# Reading the interface between a minibinder and an I36 peptidase inhibitor

The target is a peptidase inhibitor family I36 protein from Actinomadura, or possibly one domain of it: MASTGATAAHAAAFAEGSDHRAIAGTGACTTGRFCLWGDRNYDPPLVARIPPVPGGQYVVLEYAAFSGYNATNQGQYVYEAYDANDCAGARAYIPPYTHFRDITTSGLDRISCVTHS

The starting design is a 67-residue minibinder: MEENIPKEVLEFAKKMFPDMVKIEKVSGPLILKDGRIEEDLLKPTKKGKPVYRVTLKNGRIFYIAIK

Modelled complex:
Amino acid sequence: MASTGATAAHAAAFAEGSDHRAIAGTGACTTGRFCLWGDRNYDPPLVARIPPVPGGQYVVLEYAAFSGYNATNQGQYVYEAYDANDCAGARAYIPPYTHFRDITTSGLDRISCVTHS
Amino acid sequence: MEENIPKEVLEFAKKMFPDMVKIEKVSGPLILKDGRIEEDLLKPTKKGKPVYRVTLKNGRIFYIAIK
Repeated sequence: MASTGATAAHAAAFAEGSDHRAIAGTGACTTGRFCLWGDRNYDPPLVARIPPVPGGQYVVLEYAAFSGYNATNQGQYVYEAYDANDCAGARAYIPPYTHFRDITTSGLDRISCVTHS
Repeated sequence: MEENIPKEVLEFAKKMFPDMVKIEKVSGPLILKDGRIEEDLLKPTKKGKPVYRVTLKNGRIFYIAIK
């Protein structure tokens, strides 16, 4: 039985943010979606839950993201910035079915733009 | 005047955002609401392709473009 909650004991997904009943780590991210959160460790808010961005296109987020889960079968690139032609600046490749807790460990200040691999 | 959304962009938007209620061409600089950083992230360095703002029924905003 789960303990009293509010503890990080054994990292039950919702126990990670027990003081702020965390949304399950990647549980909000249904299969087929690329999901990004506005704080580290999948902490709210959920900034994006979108299909994989196809080739030749890009999507800019209204709010910066810092963690994510690629629940799709297509790799995606996340970028720090963008311009009128493309995502721009530092980037990281997010393979299929890969989660990351803190994009800043990959050299980005934040995620603002998403495009296809 | 007229603001045609190219069919290619519209199809992209509909595929990505089935609950889209509005799409519009963005004029001028775009300033994003960033909980950590507030900067103008759209900086035209030359004649670039247009960017479009998509509004979803829950009020969420995304910007999209064709490369």

The site centres on an exposed target strand. Binder Y63, A65 and K67 pair with it through backbone hydrogen bonds to target V60, Y58 and G56. Beside it, the binder's first helix covers a largely nonpolar patch made of target I50, P51, V53 and P54, while binder L30 meets target Y82.

All structures here are computed, so read every effect on binding as a prediction rather than a measurement. Each variant mutates the template, meaning the best binder so far.

## A65L

Binder A65, in the fifth strand, hydrogen-bonds to the backbone of target Y58 and rests against that residue. What is your best estimate: does A65L strengthen, weaken or preserve binding?

It weakens binding greatly, by this prediction. No reliable bound arrangement emerges, which suggests that leucine is too bulky to sit where the two strands pair. The template keeps alanine.

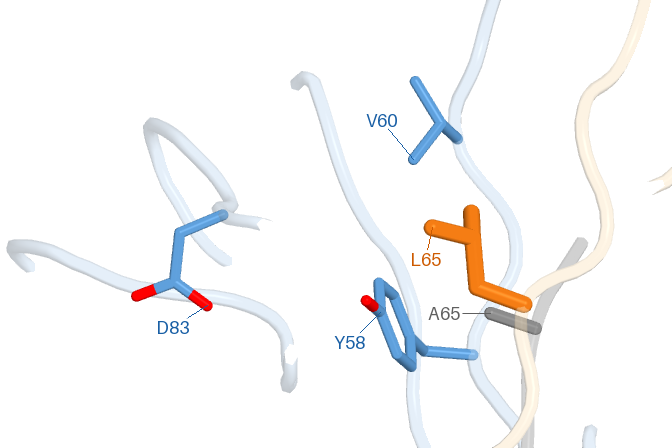
A65L is shown near target Y58, V60 and D83, with the old side chain gray, the new one orange and target residues blue. Dashes in these pictures mark polar contacts in a single prediction; some don't hold up in repeat predictions, and the text doesn't count them.

## L41Y and F62Y

Binder L41 lies in a loop with no steady target contact, while F62, in the fifth strand, nestles among target A48, I50, V59 and L61. How would you characterise the effect of making both tyrosine?

It is unfavourable: predicted binding suffers. Binder Y41 only grazes target Y82, Y62 loses target L61, and binder R60 stops packing against target V47. A hydroxyl may be unwelcome in the nonpolar patch around position 62, though either mutation could be responsible.

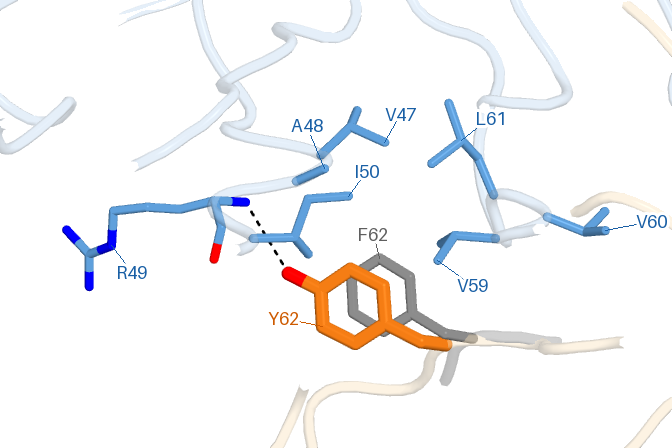
F62Y is shown with target residues including A48, I50, V59 and L61.

## L30F

Binder L30, in the second strand, leans on target Y82. A colleague thinks L30F will bind more poorly than the template. Do you agree?

The prediction sides with your colleague, by a wide margin. The binder can no longer be placed on the target with confidence. Two aromatic rings can pack well together, but this spot may depend on leucine's particular shape.

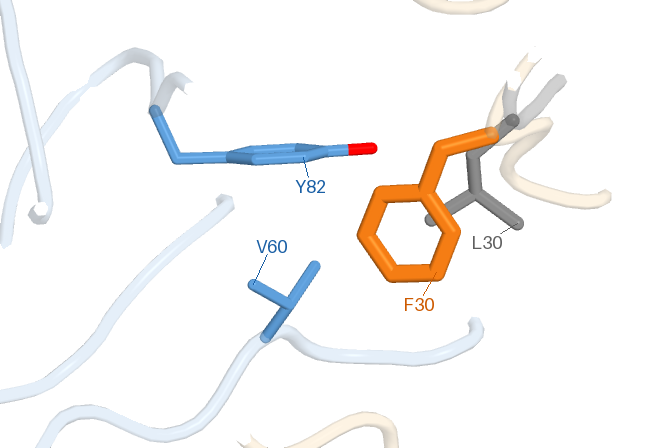
L30F is shown with target V60 and Y82.

## P29R and I64V

Binder P29, in the second strand, has no stable target contact, and I64, in the fifth, only brushes target Y58 and V59. Would you classify P29R with I64V as enhancing, neutral or detrimental?

The pair enhances predicted affinity, and this variant becomes the template. R29 still has no steady partner, and V64 brushes the same target residues, so their contacts do not explain the gain. Removing a proline might help the strand form, but neither mutation is tested alone.

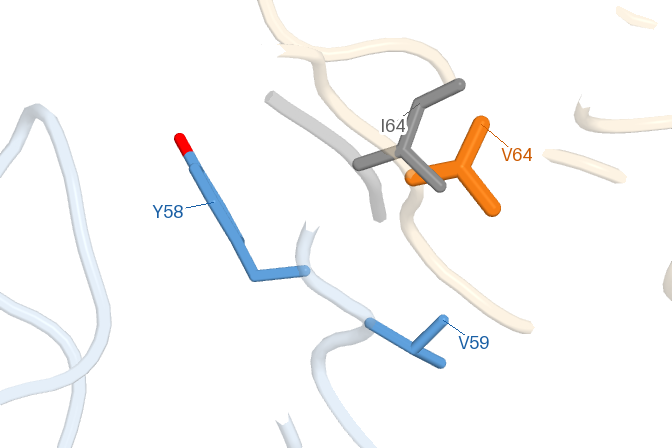
I64V is shown with target Y58 and V59.

## A65L again

With R29 and V64 in place, binder A65 still pairs with and rests against target Y58. Is binding preserved in the A65L variant this time?

No, it is predicted to fall sharply, again without a dependable model of the complex. The apparent shortage of room at position 65 persists even though its neighbour is smaller.

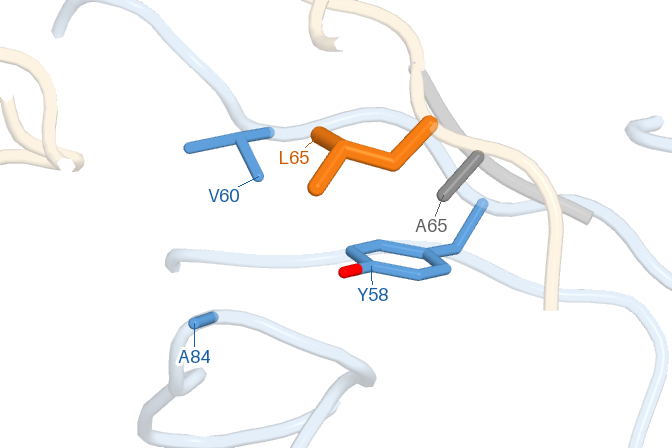
A65L is shown with target Y58, V60 and A84.

## L32Y

In the template, binder L32 in the second strand lies against target R110. If we swap in L32Y, does the binder hold on any differently?

Yes, its modelled hold is far weaker, and its placement becomes uncertain. Tyrosine can stack on arginine, but that requires a suitable geometry, which this position may not offer.

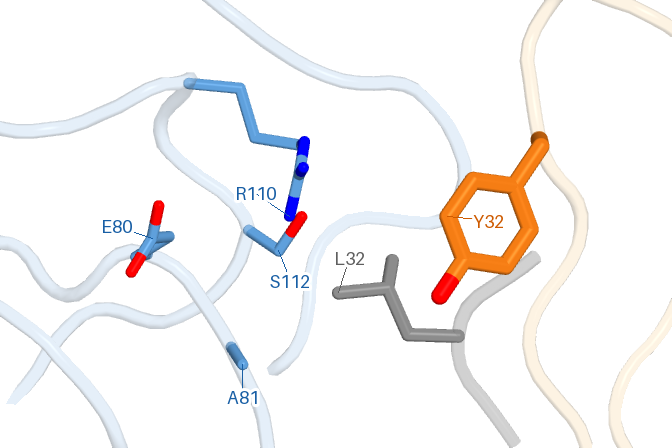
L32Y is overlaid on the template's pose, with target E80, A81, R110 and S112.

## I37H and I66Q

Binder I37, in the third strand, touches target V60 and E62 and shares a backbone hydrogen bond with the latter. Binder I66, in the fifth, skims target G56 and Q57. Do you estimate that I37H with I66Q strengthens, weakens or preserves binding?

It weakens binding substantially, by the computed estimate. The binder shifts, leaving H37 without steady contact, while Q66 settles against target Q57. Binder G35 loses its backbone bond to target A64, and binder R36 its packing and salt bridge with target E62. New hydrogen bonds, from binder K33 to target E62 and binder K67 to target S117, do not compensate. Losing isoleucine plausibly unseats the third strand, though I66Q may contribute.

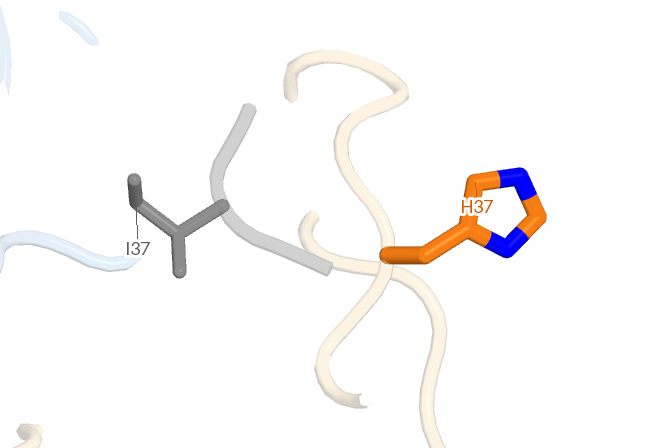
I37H is shown with the template overlaid on the variant's pose and no target residue drawn.

## K67L

The binder's last residue, K67, touches target G56, Y58 and D86. It also forms a backbone bond with target G56, a salt bridge with D86 and a hydrogen bond to T115. How would you characterise K67L?

It is strongly unfavourable for predicted binding, and no trustworthy complex is found. Leucine retains a hydrocarbon surface but lacks the charged tip, which probably matters beside these polar target residues.

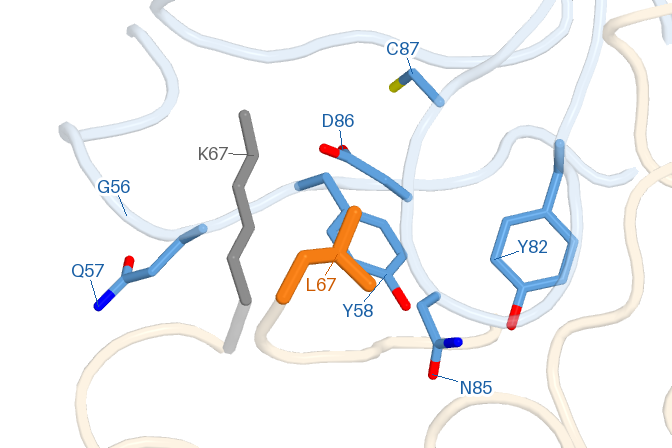
K67L is overlaid on the template's pose, with target residues including G56, Y58 and D86.

## I66H

Binder I66 makes only glancing contact with target G56 and Q57. Your colleague expects I66H to bind more poorly than the template. Is that so?

Yes, predicted binding declines, even though H66 both packs against target Q57 and hydrogen-bonds to it. Isoleucine favours strand structure more than histidine or glutamine does, so its value may lie in supporting the pairing strand. An added hydrogen bond need not be a net gain.

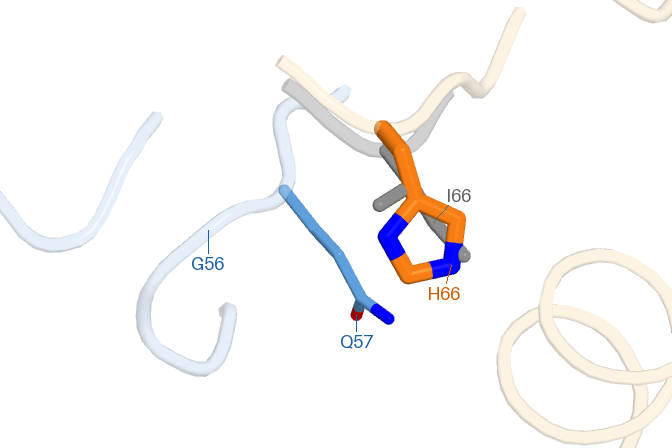
I66H is shown with target G56 and Q57.

## F62M

Binder F62 covers the nonpolar cluster of target A48, I50, V59 and L61. Is F62M enhancing, neutral or detrimental?

It is severely detrimental to computed affinity, leaving no convincing bound structure. Methionine is nonpolar, but thinner and more flexible. Taken with the tyrosine variant, this suggests that the site prefers a rigid ring without a polar group.

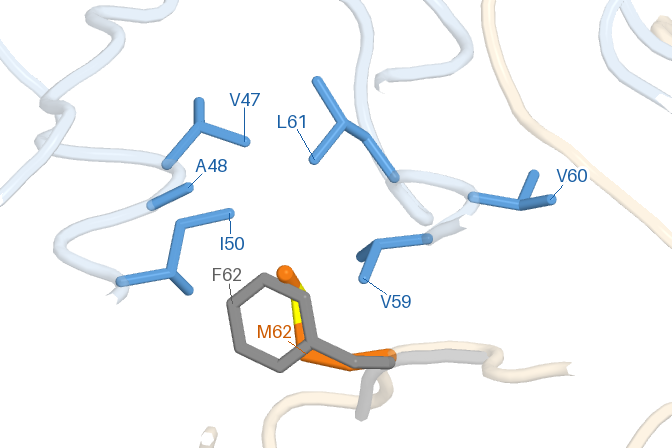
F62M is shown with target residues including A48, I50, V59 and L61.

## G48N

Binder G48 sits in a loop, just within reach of target N85. Is binding preserved in the G48N variant?

Yes, it is predicted to be essentially preserved, and the template keeps glycine. Binder N48 makes fuller contact with target N85, and binder K67 gains packing against target T115. Contact between polar loop residues may simply replace similar interactions with water.

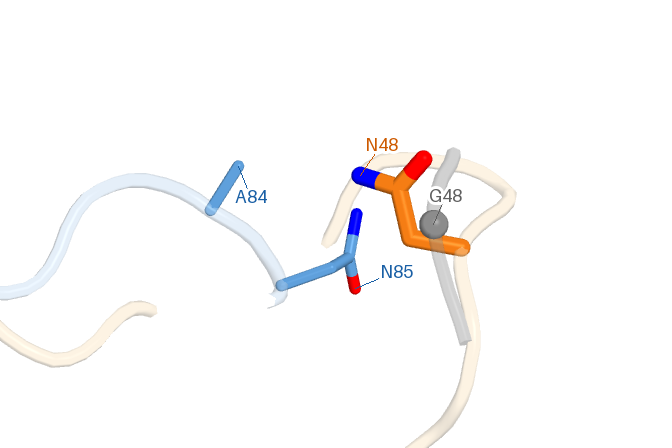
G48N is shown with target A84 and N85.

## M16L

Binder M16 reaches from the first helix to target I50, P51 and V53. If we swap in M16L, does the binder's grip change?

Yes, it loosens in the prediction. L16 retains only target P51. Methionine's longer, unbranched chain probably spans this patch in a way that leucine cannot.

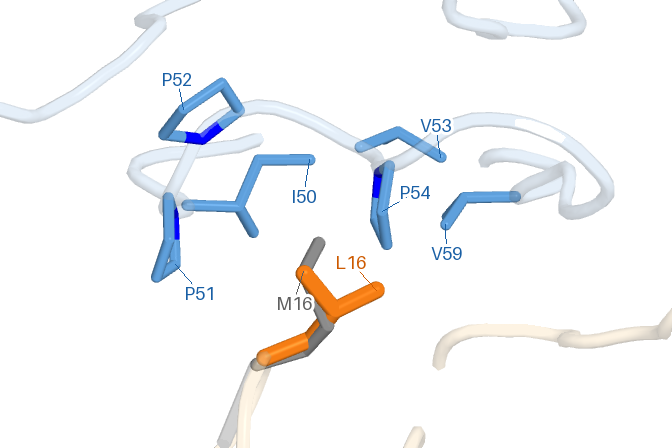
M16L is shown with target residues including I50, P51 and V53.

## R60A and A65V

In this template's fifth strand, binder R60 touches target F14, and A65 pairs with target Y58. What is your estimate for R60A with A65V: stronger, weaker or unchanged binding?

Weaker, by this prediction. Binder A60 has no steady contact, V65 keeps its backbone bond and packing with target Y58, and the salt bridge from binder K67 to target D86 disappears. Valine may crowd the strand less than leucine does, but its effect cannot be separated from the loss of arginine.

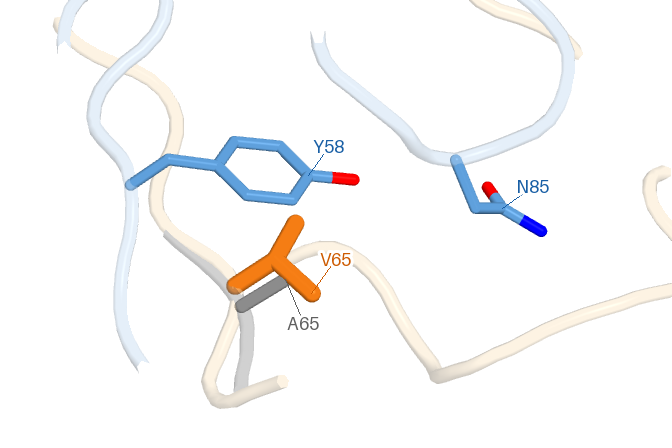
A65V is shown with target Y58 and N85.

## L30V

Binder L30 contacts both V60 and Y82 of the target in the current template. How would you characterise shortening it with L30V?

It is very unfavourable: expected binding drops steeply, and the binder's position is left unresolved. Since the larger phenylalanine also fares badly, the site appears to select for length and shape as well as nonpolar character.

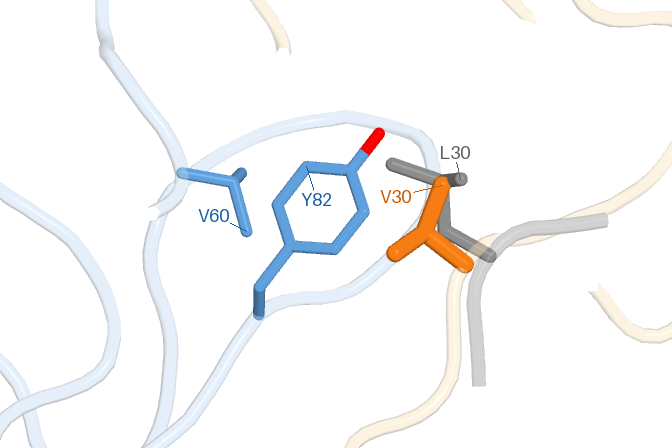
L30V is shown with target V60 and Y82.

## K15Y

Binder K15, in the first helix, scarcely reaches target P51. Your colleague suspects that K15Y binds more poorly than the template. What is your opinion?

The prediction disagrees with your colleague: binding is stronger, and K15Y joins the template. Y15 lies against target P51 and P54 and hydrogen-bonds to the backbone of target P52. Aromatic rings pack well on prolines, and the hydroxyl can reach an exposed carbonyl, a combination that probably explains the gain.

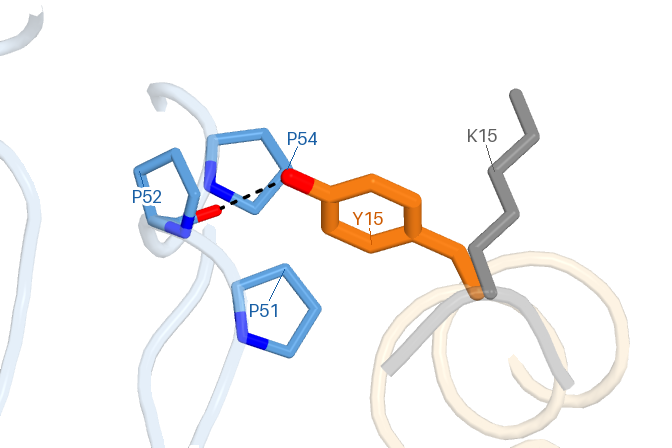
K15Y is shown with target P51, P52 and P54.

## L30K and L32V

In the second strand, binder L30 meets target V60 and Y82, and binder L32 meets target R110. Would you classify L30K with L32V as enhancing, neutral or detrimental?

The pair is detrimental to modelled affinity and is not kept. Neither new residue holds a steady contact, and binder G35 loses its backbone bond to target A64. Meanwhile, binder I37 and L42 gain contact with target Y82, and binder V51 with target A84. This repacking may be why the loss is milder than with the single mutations at these positions.

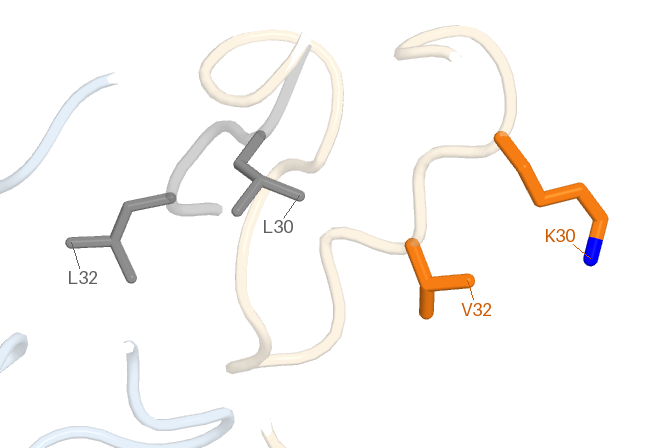
L30K and L32V are shown with the template overlaid on the variant's pose and no target residue drawn.

## M16L and R36Y

Binder M16 spans target I50, P51 and V53. Binder R36, in the third strand, lies along target E62 and Y63 and forms a salt bridge with the glutamate. Is binding preserved with M16L and R36Y together?

No, it is predicted to be greatly reduced. L16 touches target P51 and V59, and Y36 keeps only target Y63. Binder Y15 gains packing against target P52, but binder L32 loses target R110. The drop exceeds that for M16L alone, hinting that the salt bridge matters, although the two variants come from different templates.

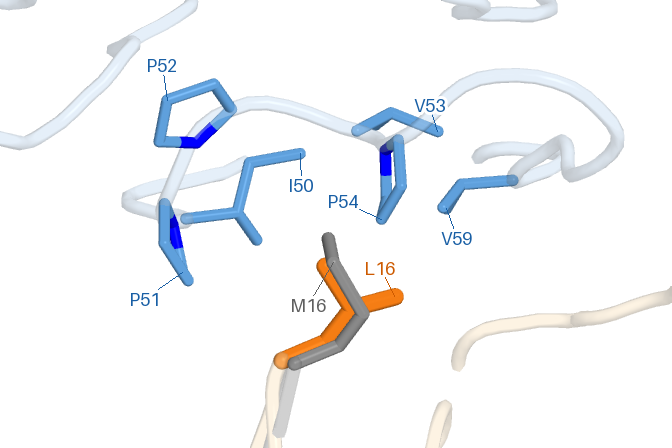
M16L is shown with target residues including I50, P51, V53 and V59.

## The final design

The best design carries K15Y, P29R and I64V, and is predicted to bind far better than the start: MEENIPKEVLEFAKYMFPDMVKIEKVSGRLILKDGRIEEDLLKPTKKGKPVYRVTLKNGRIFYVAIK

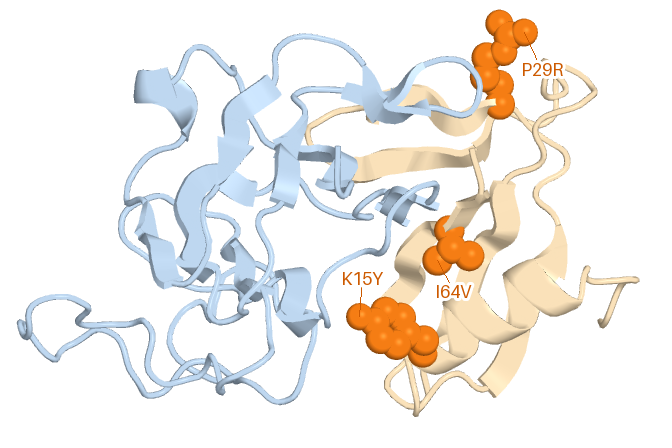
The final complex is shown with the target pale blue, the binder pale orange and the side chains that differ from the start as orange spheres.

## What this target wants from a binder

The predictions favour a binder that pairs its backbone with the target's: Y63, A65 and K67 with target V60, Y58 and G56, and I37 and G35 with target E62 and A64. Binder position 65 does best small, and position 66 as isoleucine. Position 67 favours lysine over leucine, although its salt bridge to target D86 does not appear in the final model.

Around this pairing, the favoured side chains are closely fitted. Binder F62 supplies a nonpolar ring for target A48, V59 and L61. Binder M16 offers flexible reach across target I50, P51 and V53, and binder Y15 a ring and hydroxyl for the target's proline-rich loop. Leucine is preferred at binder position 30, against target V60 and Y82, and at 32, against target R110. A positive R36 and a nonpolar I37 beside target E62 also seem useful, as does the binder's R29 and V64 combination, but that evidence comes only from paired mutations.

The predictions argue against adding bulk at position 65, removing the charge at 67, or treating nonpolar side chains as interchangeable at 16, 30 and 62. They also caution against valuing a new contact for its own sake, since those at binder positions 48 and 66 bring no predicted gain.